Client: The target is a CoA-binding domain-containing protein from Flavobacteriaceae.

Target sequence: MASKKTLVLGASLKSNRYSNLAINKLVSFNHDVVAIGLREGVVSGVKIETDVIDFEYIDTVTLYLNPTRQEQYYKYIVNLNPRRVIFNPGTENPEFYKILRQANIDMEVACTLVLLSTNQY

Starting minibinder: DNKKRKVEWDGDVATITIYPASKEEAEKAKKKARKAKKELEKEGFKIGELVIPDLSKNKLIVYIDFDNPLSKSEQEKAKKIVKKIVFGE

Co-folded model of the target and the binder:
């Protein structure tokens, strides 16, 4: 299975959060994972960074942030130039869809956990 | 554009959006946010972090990251406290 290097944006240390489950499942499917969130820590060997880092070769950005929290990352994500951005439930953002379209970055409205479980990731 | 201050939930994170008209107003809002955190703690809420990213000159966002999931009623109680202290409502 080919690794799709993934940035989990909105990562959490709390096991009740979908971003936490997403890191665990992505790692279990042998994807390279990097993470940005509000609190420093480690989930399944992935360090959660609290500042933006100029990561290289990001295939996928998966969003666990509501639209308000996404605004600070528009330029950052465009500059990462991923193949796609995934909008998980509750993160849908038509303003950002327009920005991604202008930057020729694919967008997908989907649950990352479902995509992984159904081999559609 | 009719920008409006608000409190929203993103899982266990309360997101407070404020549009200060000046630097002085922004600093007052930051102080009120810290006061709201203290009042929430007094009311029994467990808060692991309050975060104020440096975004822009005319928009202030404050994140309050709760340690535990909140029920709908707990979310409404916390939202009322924040609106009272930060928005003056």
């Amino acid at each position: 299975m080919a690794s799709k290097k993934t940035l989990v944006l909105g990562a959490s240390l709390k096991s009740n959060r979908y971003s936490n489950l997403a890191i665990n499942k992505l790692v279990s499917f042998n994807h390279d994972v990097v993470a940005i969130g509000l609190r420093e820590g480690v989930v399944s060997g992935v360090k959660i960074e609290t500042d933006v880092i100029d990561f290289e070769y990001i295939d996928t950005v998966t969003l666990y942030l509501n639209p308000t929290r996404q605004e600070q990352y528009y330029k950052y994500i465009v500059n990462l130039n991923p193949r796609r951005v995934i909008f998980n439930p509750g993160t849908e953002n038509p303003e950002f869809y327009k920005i991604l379209r202008q930057a020729n970055i694919d967008m997908e409205v989907a649950c990352t956990l479902v995509l992984l479980s159904t081999n559609q990731y | 554009d009719n920008k409006k201050r608000k409190v929203e939930w993103d899982g266990d994170v309360a997101t407070i959006t404020i549009y200060p008209a000046s630097k002085e107003e922004a600093e007052k809002a930051k102080k009120k946010a810290r006061k709201a955190k203290k009042e929430l703690e007094k009311e029994g809420f467990k808060i692991g972090e309050l975060v104020i990213p440096d975004l822009s000159k005319n928009k202030l966002i404050v994140y309050i990251d709760f340690d535990n999931p909140l029920s709908k009623s707990e979310q409404e109680k916390a939202k009322k406290i924040v609106k009272k202290i930060v928005f003056g409502e």

Consultant: All the structures and outcomes here are computed predictions about the interface, not measurements.

Client: The first candidate is P53V, in the binder's third strand. The starting design has no reliable pose, so Pro53's contacts are unknown. Would you call the result a stronger or weaker binder?

Consultant: Much stronger, by prediction, so the edit is kept. Val53 rests against the target's Gln72. Proline lacks the backbone NH used in strand pairing, so valine probably steadies the sheet as well as supplying a contact.

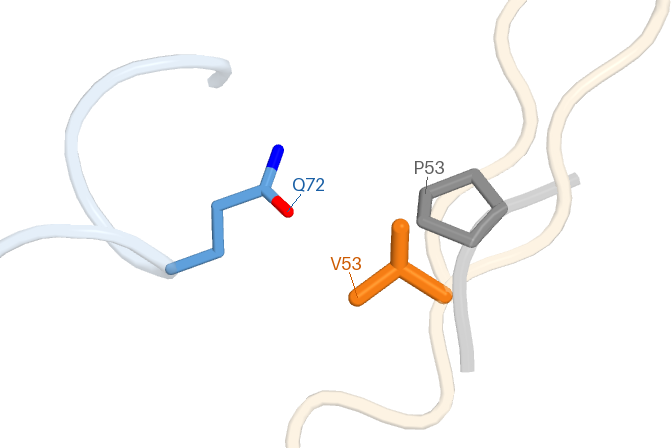
P53V is shown with the old side chain in gray, the new one in orange and the target's Gln72 in blue. The close-ups each come from a single predicted structure, whose polar contacts are dashed; the discussion ignores those that don't recur across predictions.

Client: In the binder's first strand, Asp10 lies against target Asn66 and Arg69, hydrogen-bonding to the former's backbone and forming a salt bridge with the latter. What does D10E do to binding?

Consultant: Predicted binding becomes much weaker, with no dependable pose. Glutamate keeps the charge but adds a carbon, which suggests that reach matters here.

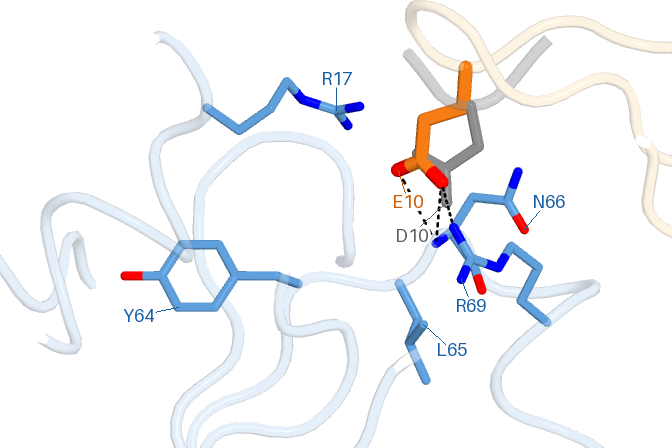
D10E is shown with target residues including Asn66 and Arg69.

Client: Our Val13, in the second strand, touches target Leu38 and Arg69. Would V13Y improve on the best design so far?

Consultant: No, a large setback is predicted. The binder cannot be placed reliably, perhaps because tyrosine's ring is too big for the space valine fills.

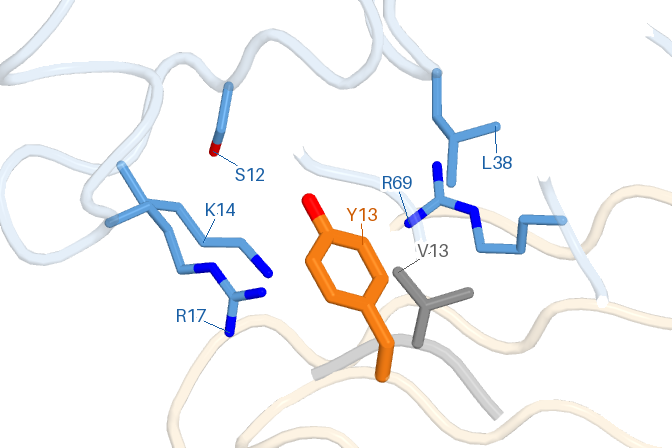
V13Y is shown with target residues including Leu38 and Arg69.

Client: Our Glu8, in the first strand, hydrogen-bonds to target Thr68. What happens to affinity with E8Y?

Consultant: Expected affinity falls sharply, and the pose becomes uncertain. A bulky aromatic seems a poor substitute for a carboxylate that accepts hydrogen bonds.

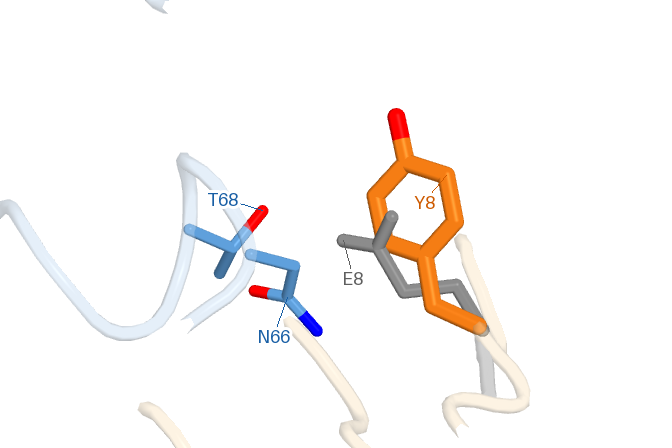
E8Y is shown beside target Asn66 and Thr68.

Client: Our Leu55, in the third strand, rests on target Glu71 and Gln72. Is the L55I candidate stronger or weaker?

Consultant: Weaker, as modelled. Ile55 touches the same two residues, so the contacts don't explain it. Branching nearer the backbone may fit this helix less well.

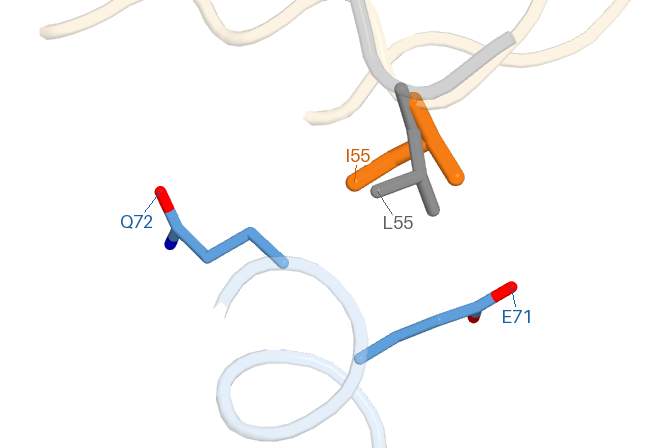
L55I is shown beside target Glu71 and Gln72.

Client: Our Thr15, in the second strand, sits against target Thr68. What consequence does T15V have?

Consultant: Predicted binding becomes much stronger, and the edit joins P53V. Val15 touches both Thr68 and Arg69 of the target. Elsewhere, our Glu8 gains a hydrogen bond to target Asn66, while our Phe66 loses a backbone hydrogen bond to target Arg39. Replacing a hydroxyl with a methyl preserves the shape and probably makes the side chain easier to bury.

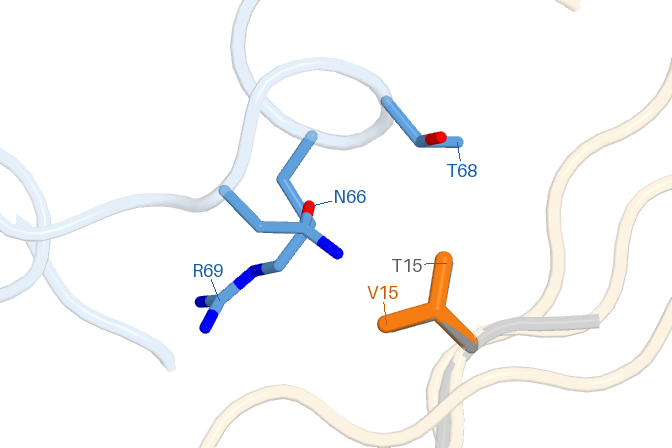
T15V is shown with target Asn66, Thr68 and Arg69.

Client: Our Leu55 still lies against target Glu71 and Gln72. Would switching to L55H improve our hit?

Consultant: No, it is a large predicted setback. His55 keeps both neighbours, so the cause is unclear, though a flat, polar ring may pack less snugly than leucine.

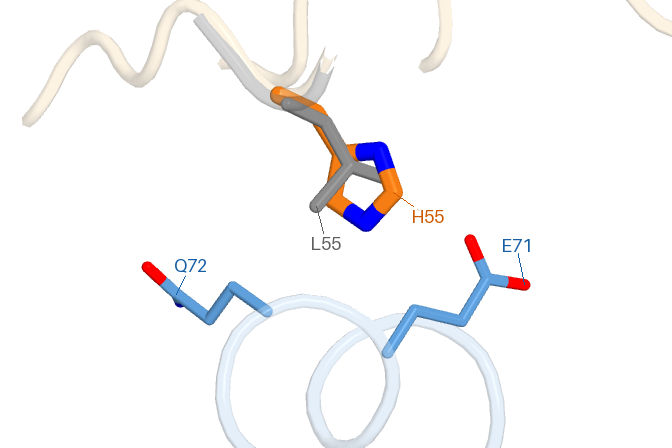
L55H is shown beside target Glu71 and Gln72.

Client: Glu76, in our second helix, makes no lasting contact with the target. What happens to affinity with E76L?

Consultant: Computed affinity holds about steady, and the edit is not kept. Leu76 finds no steady partner either, which is probably why it matters little.

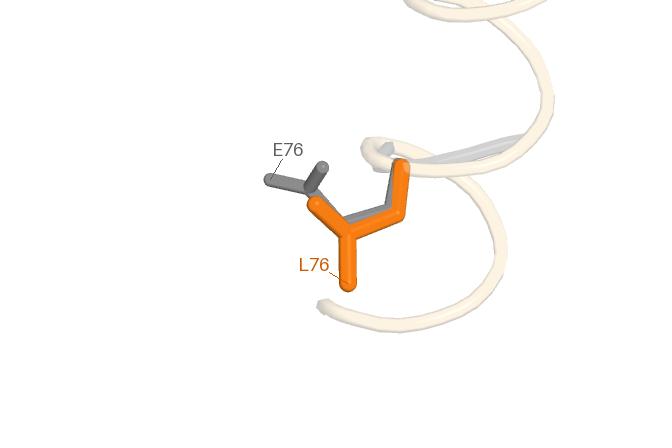
E76L is shown with no target residue near enough to draw.

Client: Our Val15 contacts target Thr68 and Arg69. Would V15W make a stronger or weaker binder?

Consultant: Far weaker in the prediction, with no trustworthy pose. Tryptophan likely overfills a site that accommodates threonine and valine, so being hydrophobic is not enough.

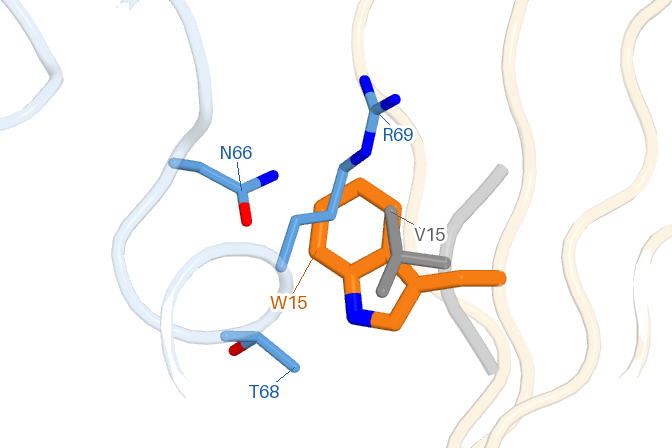
V15W is shown with target Asn66, Thr68 and Arg69.

Client: Ile61, in our fourth strand, only grazes target Thr68. How does I61L affect binding?

Consultant: Modelled binding becomes stronger, making P53V+T15V+I61L the best design so far. Leu61 settles against Thr68. Moving the branch one carbon outward apparently brings the same bulk closer to the target helix.

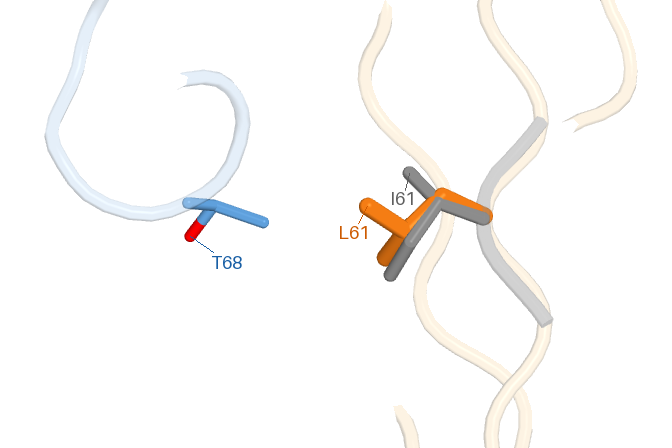
I61L is shown beside target Thr68.

Client: With our Leu61 now resting on target Thr68, would L61R be an improvement?

Consultant: No, a setback is expected. Arg61 hydrogen-bonds to the backbone of target Thr68 and forms a salt bridge with Glu71, and our Glu8 gains packing against Thr68. However, our Val53 loses touch with target Gln72, and our Leu55 with Glu71. The new polar bonds seem not to repay that lost packing.

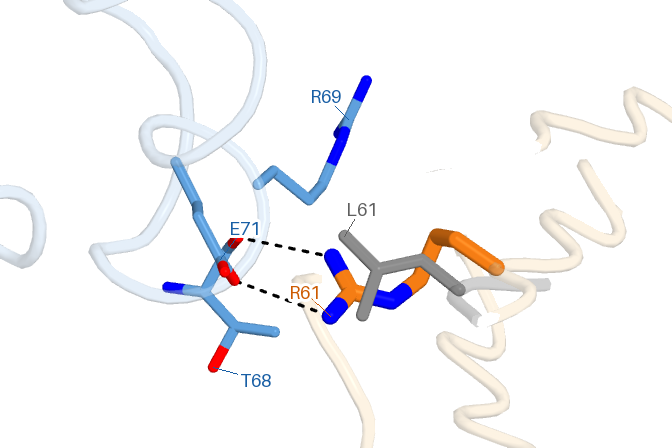
L61R is shown with target Thr68, Arg69 and Glu71.

Client: Our Glu8 hydrogen-bonds to target Thr68. What happens to affinity when E8H is introduced?

Consultant: Predicted affinity falls steeply. His8 touches target Thr68 and hydrogen-bonds to both it and Asn66, so the contacts don't account for the drop. Losing the negative charge might.

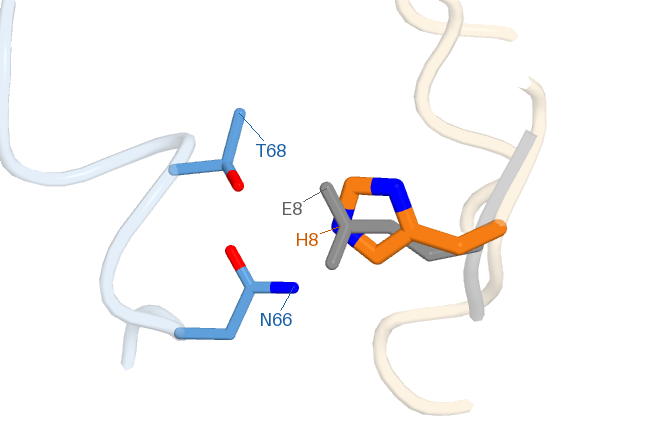
E8H is shown beside target Asn66 and Thr68.

Client: Val51, in our third strand, leans on target Leu38. Would you call V51I stronger or weaker?

Consultant: Neither; predicted binding is comparable, and valine stays. Ile51 also meets Leu38, so there appears to be room for an extra carbon but no reward for it.

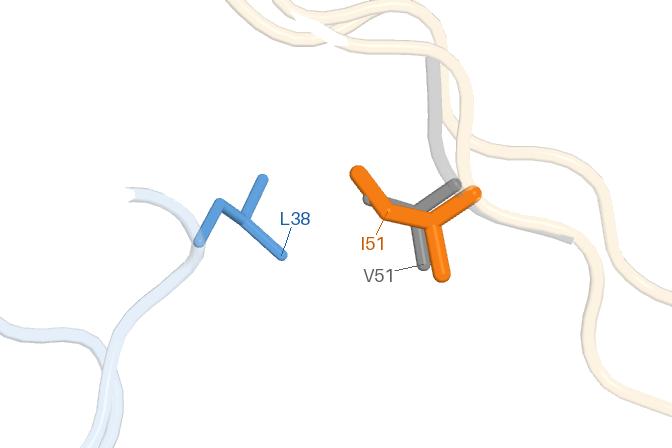
V51I is shown beside target Leu38.

Client: Returning to our Glu8 and its hydrogen bond to target Thr68, what consequence does E8K have?

Consultant: Computed binding becomes much weaker. Lys8 hardly reaches Thr68, and our Val51 loses contact with target Leu38. Tyrosine, histidine and lysine all remove the carboxylate, which points to a preference for an acid here.

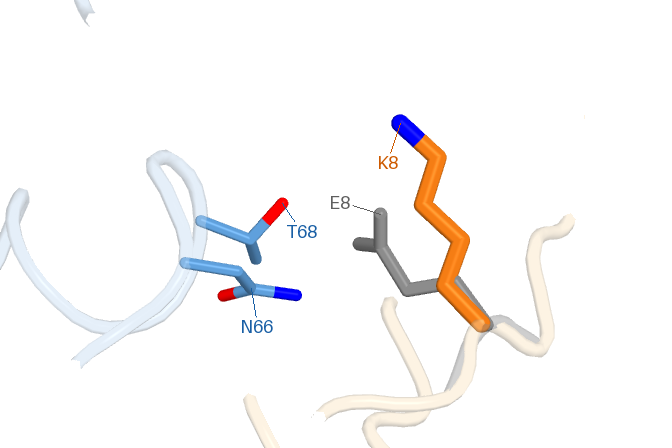
E8K is shown beside target Asn66 and Thr68.

Client: Our Asp10 bonds to the backbone of target Asn66 and pairs with Arg69. Would D10T improve the best design so far?

Consultant: No, the prediction is a large setback. Thr10 still touches Asn66, but the hydrogen bond and salt bridge vanish, and our Val51 parts from target Leu38. Taken with D10E, this suggests the site needs both aspartate's charge and its length.

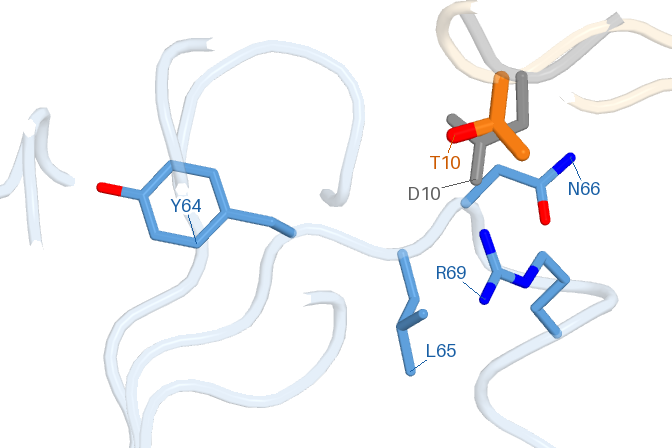
D10T is shown with target Tyr64, Leu65, Asn66 and Arg69.

Client: Phe66, in our fourth strand, makes a backbone hydrogen bond to target Lys14. What happens to affinity with F66D?

Consultant: Expected affinity drops a long way, and no convincing pose remains. A backbone bond doesn't explain a side-chain preference; the ring may support the binder's own fold.

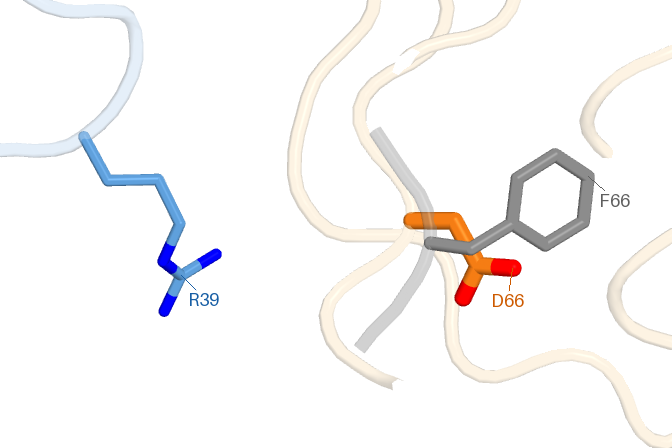
F66D is shown beside target Arg39.

Client: On the same strand, our Asp65 forms salt bridges with target Lys14 and Arg39, touches Leu38 and makes a backbone hydrogen bond to Arg39. Would D65S be stronger or weaker?

Consultant: Much weaker, as predicted, leaving the binder's placement uncertain. Neutral serine cannot form either salt bridge, which probably removes an anchor.

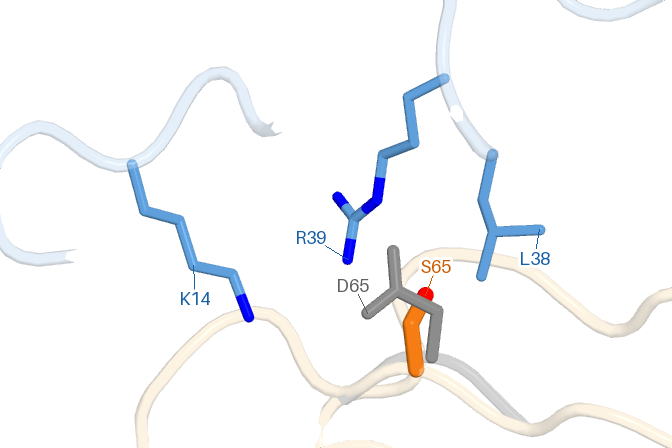
D65S is shown laid onto the earlier design's pose, with target Lys14, Leu38 and Arg39.

Client: Gly48, in our third strand, just brushes target Arg39. What does G48N do to binding?

Consultant: Modelled binding becomes weaker. Asn48 lies against Arg39 and hydrogen-bonds to it, but our Asp65 loses both its salt bridge and its backbone bond to that arginine. The new contact seems to displace a more valuable one.

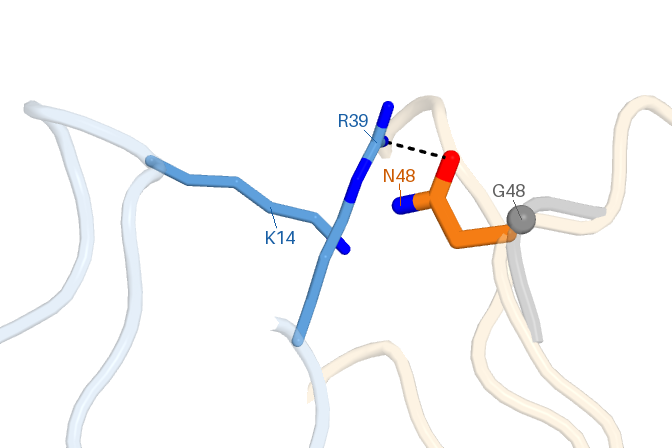
G48N is shown with target Lys14 and Arg39.

Client: Which candidate comes out best overall?

Consultant: P53V+T15V+I61L, which has a confidently modelled interface and is predicted to bind far better than the start.

Its sequence: DNKKRKVEWDGDVAVITIYPASKEEAEKAKKKARKAKKELEKEGFKIGELVIVDLSKNKLLVYIDFDNPLSKSEQEKAKKIVKKIVFGE

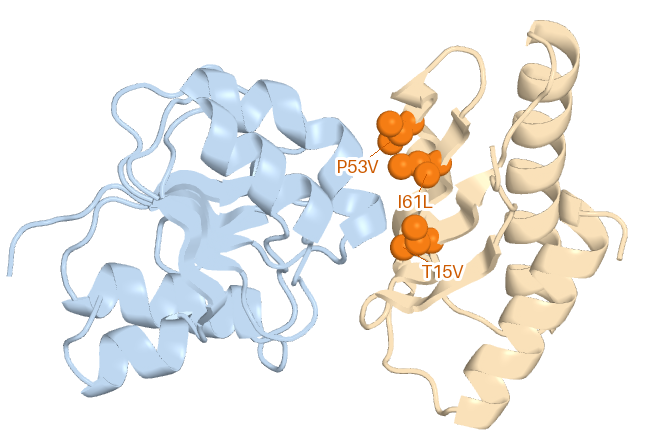
The whole final complex is shown with the target in pale blue, the binder in pale orange and the side chains that differ from the start as orange spheres.

Client: So what does this target want from a binder?

Consultant: The predictions favor a sheet that lays modest aliphatic side chains against the target's helix: Val15 on Thr68 and Arg69, Leu61 on Thr68, Val53 on Gln72, and Leu55 on Glu71 and Gln72. Leucine is preferred to isoleucine at both 55 and 61. Our Val13 and Val51 cover Leu38 in a target loop, with isoleucine tolerated at 51.

They also favor well-placed acids on the binder: Glu8 for target Thr68, Asp10 for Asn66 and Arg69, and Asp65 for Lys14 and Arg39. Our Asp12, Lys59 and Asp67 add salt bridges, and our Tyr63 spans target Leu38, Arg69 and Gln72, though no candidate tests those positions.

The predictions argue against proline at binder position 53, large rings at 13 or 15, histidine at 55, replacing the acids at 8, 10 or 65, and trading Phe66 for aspartate. They also disfavor new polar contacts, as at 48 and 61, that come at the cost of existing packing or salt bridges.